The target is a STAS domain-containing protein from Hymenobacter, or possibly one domain of it: MNKPLTIHAGGHRGCLGLSLRGSCTTPADVAQLEQATRRLLASHPTRLWVDCQQLLEVSASGQRTLLRTESLARAAGVVCYWCGLSAHVLSQLATSGLQQLLQLRSAAEFEGPRYILPE

The starting binder was a nanobody of 123 residues: QVQLQESGGGLVQAGSSLRLACAATGSTFGITVMGWYRQAPGKQRGMVAIILKAGLTAYADSVKGRFTISRDNAKNTVYLQMNSLKPEDTATYYCHAFSRKNYYSDKDSRDYWGQGTQVTVSS

Structure prediction before any mutation:
Amino acid sequence: MNKPLTIHAGGHRGCLGLSLRGSCTTPADVAQLEQATRRLLASHPTRLWVDCQQLLEVSASGQRTLLRTESLARAAGVVCYWCGLSAHVLSQLATSGLQQLLQLRSAAEFEGPRYILPE
Amino acid sequence: QVQLQESGGGLVQAGSSLRLACAATGSTFGITVMGWYRQAPGKQRGMVAIILKAGLTAYADSVKGRFTISRDNAKNTVYLQMNSLKPEDTATYYCHAFSRKNYYSDKDSRDYWGQGTQVTVSS
């Protein structure tokens, strides 16, 4: 039983963040992430900090969405930092090689707005 | 130290097909993703299609179902099969490659771009 994806966003143009919680597995989850990403990229940030401490699952469709997110950010000159991915999710990303593309950081290295982080 | 060479562009009528190829040469160790971007005059460069080493792909909505990206890892070559071409597909198409040696560090990660190949689709 997968927990639906919820997303908390915050920050300013120079320091934007997302906190991803639950699973990115259904079409609704995918659409939610695409929408949040599009909104943040429209403000033309230089960096985007993605907290993944409570990201539990990423399906193949979720992985395509993460790949698209990373690629759109790169095209816009935005550097994304993916913080605190679990070993389980990293093993899921490894099946496609996506973990090698993403700029991975520990949870402690998150430099986005801290108020969006899980309790 | 990676060079990208595109080929396969040209002038075609709407409804036609083209196949682009991009070969990566030089220090190709660590290339994790390759793909195609395009830019029409007066527009920003946009993603068309990307492919990871293991075969996961992503496409722009405007080309889904018409374009197919594929990759020959042994040759470090990516292909874009473009079917049912429309005048709106007219653009310079750029090959892109990204390499990373250490995924916890930005050191030695690099983006590489080709010089571009023109695709023109007449109505």

Residues are numbered sequentially along each chain, without antibody numbering conventions. All structures and outcomes described here were computed, and none was measured.

The site had a helical part and an adjoining loop and strand. On the target's helices, L67, L98 and L101 offered hydrophobic surface among the polar Q63, S96 and Q100 and the basic R64, R68 and R74. The nanobody covered this part with CDR1, CDR2, some framework residues and the base of CDR3. The rest of CDR3 ran along the target's Q100 to R105, into the strand. Each mutant was made from the best design so far and compared with it.

The first mutant carried L56V in CDR2 and D106E in CDR3, and its predicted complex was less stable than that of the starting design. The binder's L56 had packed against the target's Q63, R64, L67 and S96, whereas the shorter valine reached only S96. Glutamate at 106 kept the salt bridge to the target's R105. The lost packing was the likelier cause, although the two changes were not separated.

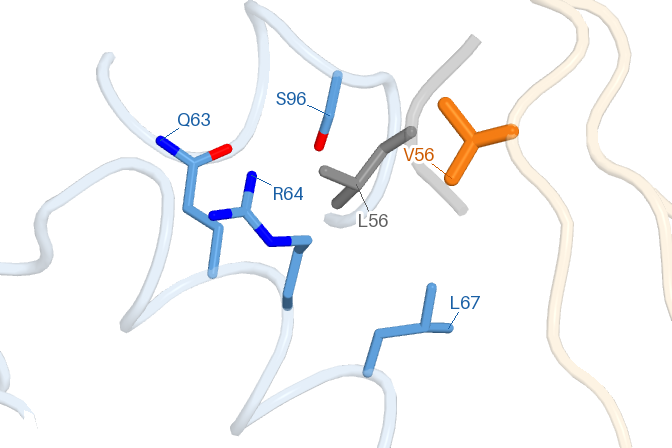
L56V, with the old side chain in gray, the new one in orange, and the target's Q63, R64, L67 and S96 in blue. Each close-up shows one of several predicted models, with close polar atoms joined by dashes; the description keeps to bonds found in a majority of the models.

The next mutant combined L52V in CDR2 with Y104D in CDR3, and the starting design was predicted to be the better binder of the two. Valine at 52 still touched the target's L67 but exchanged S96 and L98 for G97. Aspartate at 104 made no steady contact where tyrosine had lain against the target's L104 and R105. The binder's A54 and L56 also lost some packing. Both changes removed nonpolar surface, and either could have been responsible.

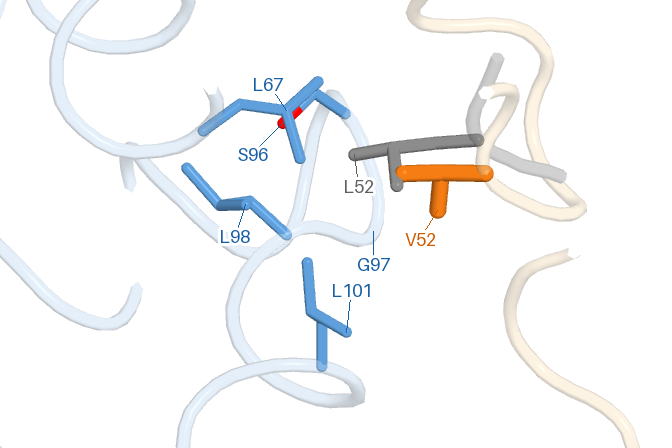
L52V beside the target's L67, S96, G97, L98 and L101.

With Y59Q in CDR2 and R100Y in CDR3, predicted affinity fell sharply. The binder's Y59 had only grazed the target's R68, but its R100 had hydrogen-bonded to the backbone of the target's Q100 and L101 and packed against Q100 and Q103. The arginine therefore had more to lose. The mutant could not be placed reliably on the target, so its contacts offered no explanation.

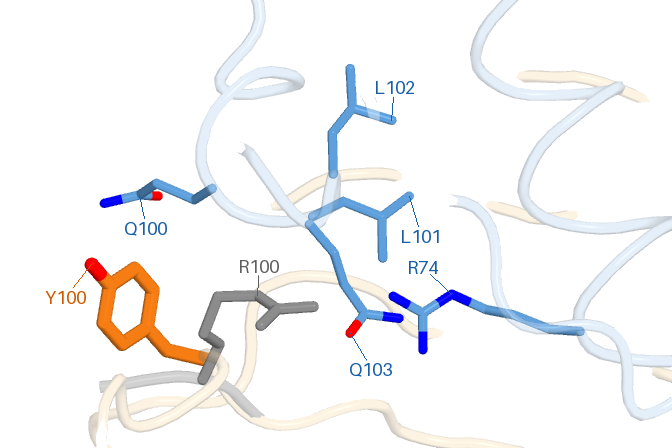
R100Y, with the mutant laid onto the earlier design's pose, near the target's R74 and Q100 to Q103.

Carrying G30N in CDR1, the modelled complex appeared about as stable as before. Neither glycine nor asparagine made steady contact with the target. The binder's I50 picked up a contact with the target's S71, to no evident benefit, and the change was not kept.

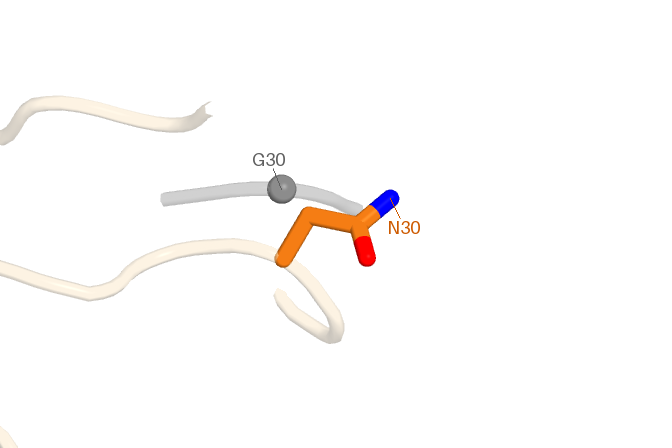
G30N, with no target residue near enough to be drawn.

A mutant with L56A and D106S was predicted to bind far less well than the starting design, and its placement on the target was uncertain. Alanine is too short to span the surface that leucine had covered, from the target's Q63 to S96, and serine has no charge to pair with the target's R105. The two losses were plausible causes but could not be weighed separately.

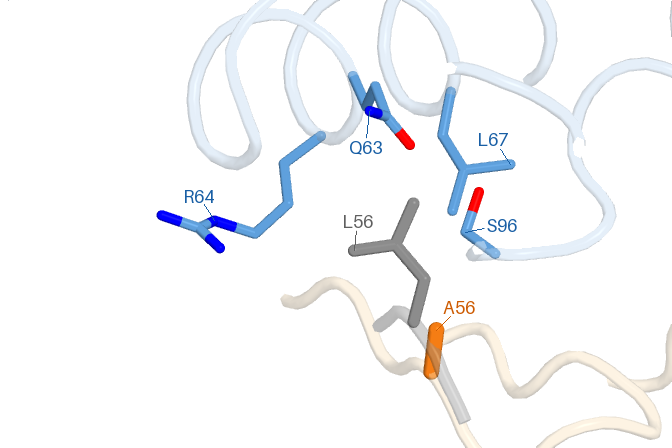
L56A facing the target's Q63, R64, L67 and S96.

Y103P in CDR3 raised the predicted affinity, and this mutant became the best design so far. Like tyrosine, proline packed against the target's Q100 and L104 and made a backbone-to-backbone hydrogen bond with L104. The gains lay nearby. The binder's R100 added hydrogen bonds to the target's Q103 and to the backbone of L102, and the backbone of the binder's Y104 bonded to the target's R105. Proline restricts backbone rotation, so it may have held CDR3 in a shape suited to the strand.

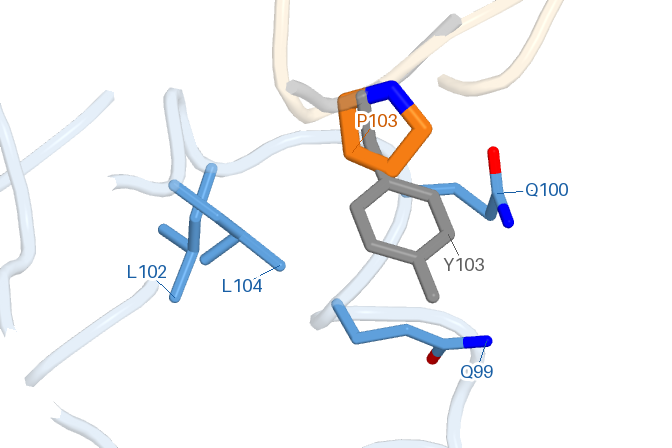
Y103P beside the target's Q99, Q100, L102 and L104.

With A58V in CDR2 and Y104E in CDR3, the predicted complex was much less stable than that of the best design so far. Valine kept alanine's contacts with the target's L67 and R68 and added R64. Glutamate lost both the packing on the target's L104 and the backbone bond to R105, while the binder's R100 let go of the target's Q103. As with aspartate earlier, an acid seemed a poor substitute for a ring resting on leucine, though neither acid was tested alone.

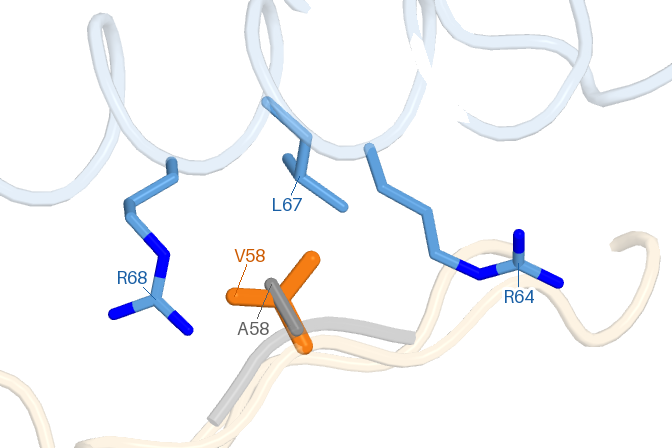
A58V beside the target's R64, L67 and R68.

Between the P103E mutant and the best design so far, the prediction strongly favored the latter. Glutamate merely brushed the target's Q99, giving up the packing on Q100 and L104 and the backbone bond to L104. The binder's R100 also lost its bonds to the target's L101 and Q103. A flexible, charged residue apparently could not hold this stretch against the strand as tyrosine or proline had.

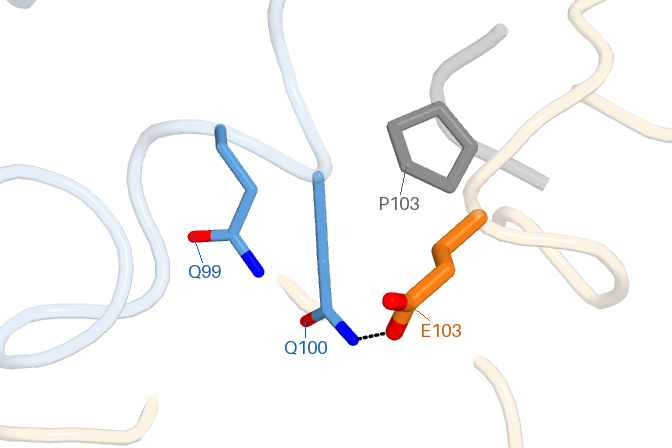
P103E, with the old binder laid onto the new pose, near the target's Q99 and Q100.

R110Y, later in CDR3, left the predicted affinity about level and was not kept. Neither side chain touched the target steadily, which probably explained why exchanging a charge for a ring mattered so little.

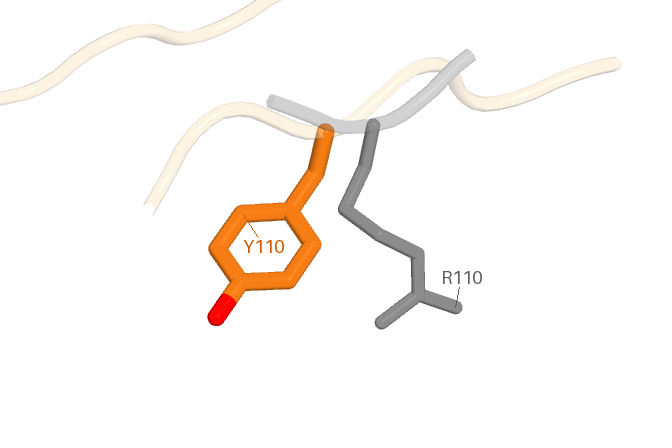
R110Y, with no target residue close enough to be shown.

The complex carrying Y59F was computed to be about as stable as that of the best design so far. The binder's Y59 by now hydrogen-bonded to the target's R68 through its backbone, and phenylalanine did the same. The hydroxyl thus seemed dispensable, but removing it brought no gain, and tyrosine stayed.

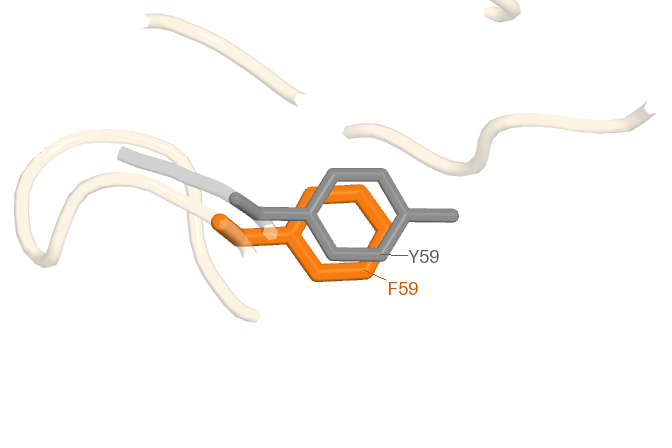
Y59F, with no target residue within drawing range.

The R100K mutant was predicted to be a much poorer binder than the best design so far. Lysine kept the hydrogen bond to the backbone of the target's L102 but lost those to L101 and Q103, and the binder's Y104 lost its bond to the target's R105. Positive charge alone was evidently insufficient. Arginine's broad guanidinium group can donate to several acceptors spread over a surface, which lysine's single amino group does less readily.

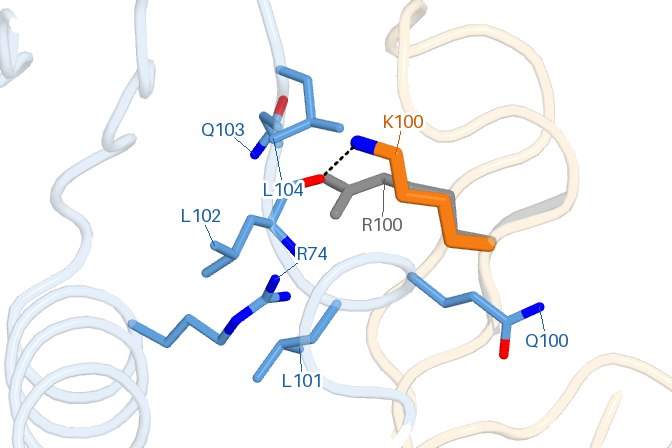
R100K among the target's R74 and Q100 to L104.

R100Y, this time alone, lowered the predicted affinity steeply. Tyrosine packed on the target's Q100 but made none of arginine's hydrogen bonds, and the binder's P103 and Y104 each lost a contact with the strand. The change did remove a positive charge from beside the target's R74, but any relief from repulsion appeared small beside the lost bonds.

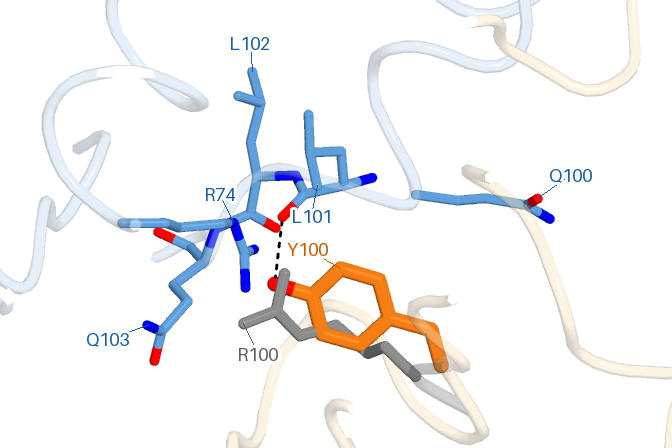
R100Y beside the target's R74, Q100, L101, L102 and Q103.

Carrying A58P, the predicted complex was less stable. Proline kept the contact with the target's L67 but lost R68, and the binder's framework residue M47 came away from the target's L72. Proline lacks an amide hydrogen and constrains the chain, which may have disturbed the way this end of CDR2 met the helix.

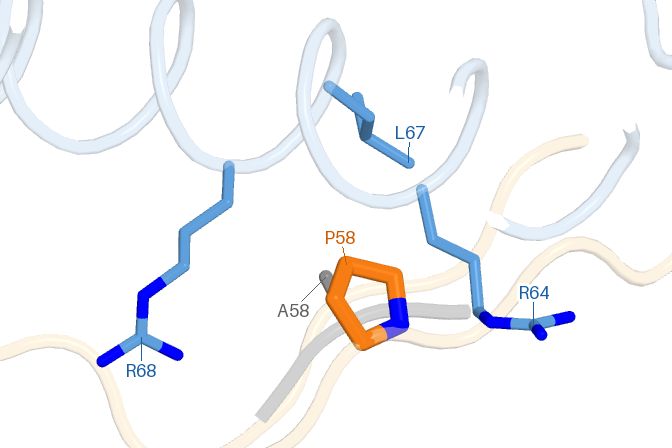
A58P beside the target's R64, L67 and R68.

Neither the K101T mutant nor the best design so far was clearly the better predicted binder, so this CDR3 change was dropped. Lysine and threonine both only skimmed the target's Q100, suggesting that the side chain contributed little. The binder's Y37 lost its contact with the target's A75 without apparent cost.

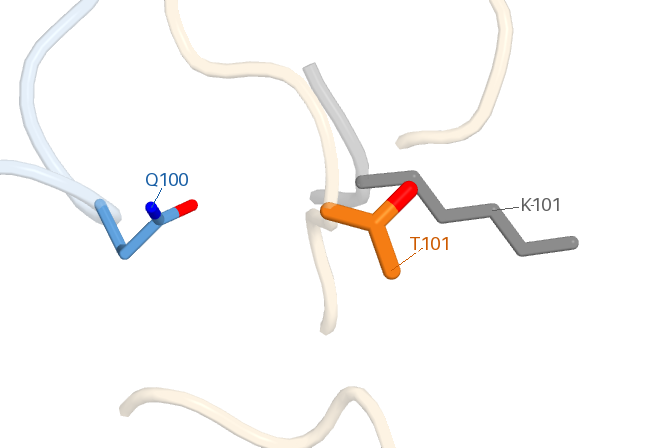
K101T near the target's Q100.

G30N and V33L together in CDR1 increased the predicted affinity, and both were carried forward. The binder's V33 had by then only a marginal contact with the target's L101, and the longer leucine packed against it. The backbone of the binder's K101 gained a bond to the target's Q100, while its L52 lost contact with the target's S96. N30 still made no steady contact and had been neutral alone in the starting design, so the added hydrophobic reach at 33 was the probable source of the gain.

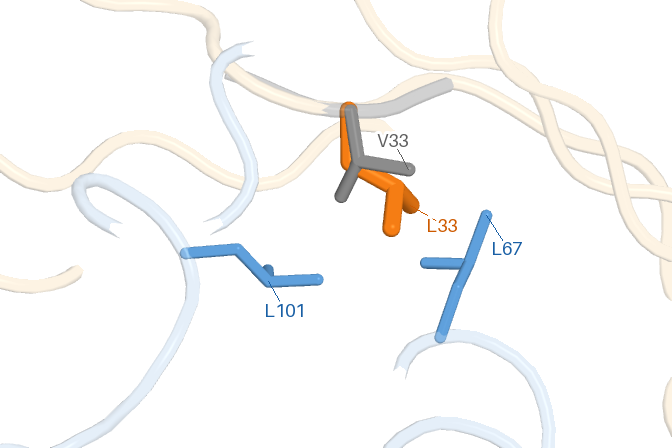
V33L beside the target's L67 and L101.

With T57S in CDR2 and H96I at the base of CDR3, the modelled complex appeared more stable again, and both changes were kept. Serine, like threonine, only grazed the target's R64 and L67, and isoleucine gave up histidine's faint contact with the target's R74. The backbone of the binder's R100 gained a hydrogen bond to the target's Q100. The changed residues' own contacts did not explain the improvement, and neither could be credited alone.

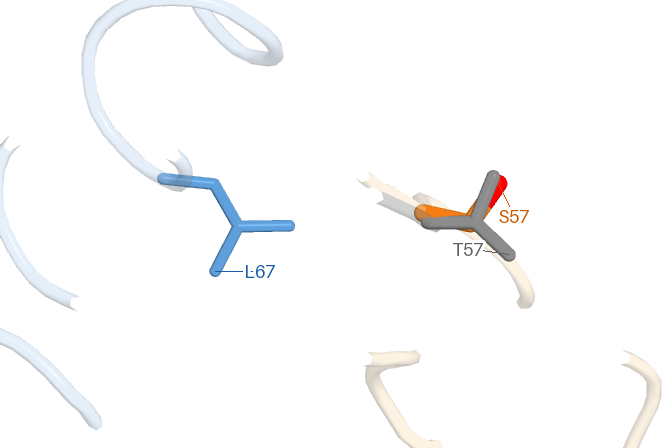
T57S near the target's L67.

A mutant with A58W and P103Q was predicted to bind far more weakly than the best design so far. Tryptophan touched the target's R68 but no longer L67, and the binder's Y59 and D61 lost their hydrogen bond and salt bridge to R68. Glutamine kept proline's contacts and added a bond to the backbone of the target's Q99, though the binder's R100 lost its bond to the target's Q100. Crowding at 58 or a looser CDR3 could each have contributed.

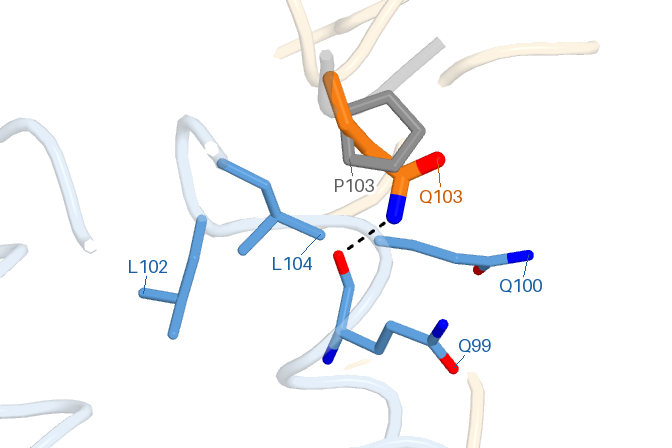
P103Q beside the target's Q99, Q100, L102 and L104.

The best design overall carried G30N, V33L, T57S, H96I and Y103P. It had a confidently modelled interface and was predicted to bind far better than the starting nanobody: QVQLQESGGGLVQAGSSLRLACAATGSTFNITLMGWYRQAPGKQRGMVAIILKAGLSAYADSVKGRFTISRDNAKNTVYLQMNSLKPEDTATYYCIAFSRKNPYSDKDSRDYWGQGTQVTVSS

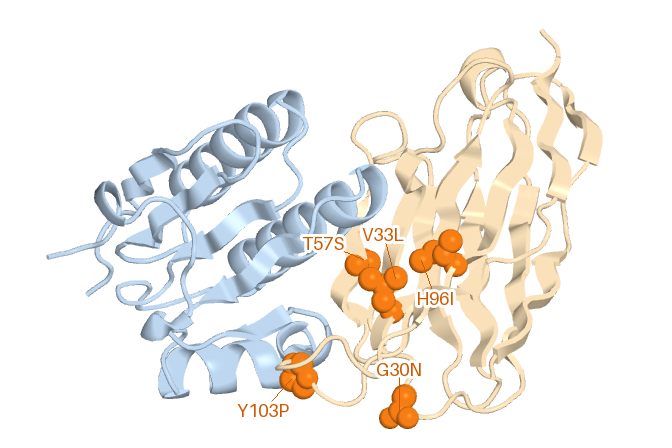
The whole final complex, with the target in pale blue, the binder in pale orange, and side chains that differ from the start as orange spheres.

The predictions favored a binder that covered the target's hydrophobic helical surface and hydrogen-bonded along the adjoining loop and strand. On the helices, they favored leucine at binder position 33, reaching the target's L101, and leucines at 52 and 56 around the target's L67. Alanine suited 58, leaving the backbone of 59 and the acidic D61 to engage the target's R68. In CDR3, they favored arginine at 100 for its bonds to the target's L101, L102 and Q103, proline at 103, and tyrosine at 104 against the target's L104.

The clearest changes to avoid were lysine or tyrosine at binder position 100, glutamate at 103 and proline at 58, each unfavorable on its own. Shorter side chains at 52 or 56, larger ones at 58 and acids at 104 were also disfavored, though seen only alongside other changes. Positions 30, 101 and 110, whose side chains made little or no contact, tolerated the replacements tried, as did 59 when its ring was preserved.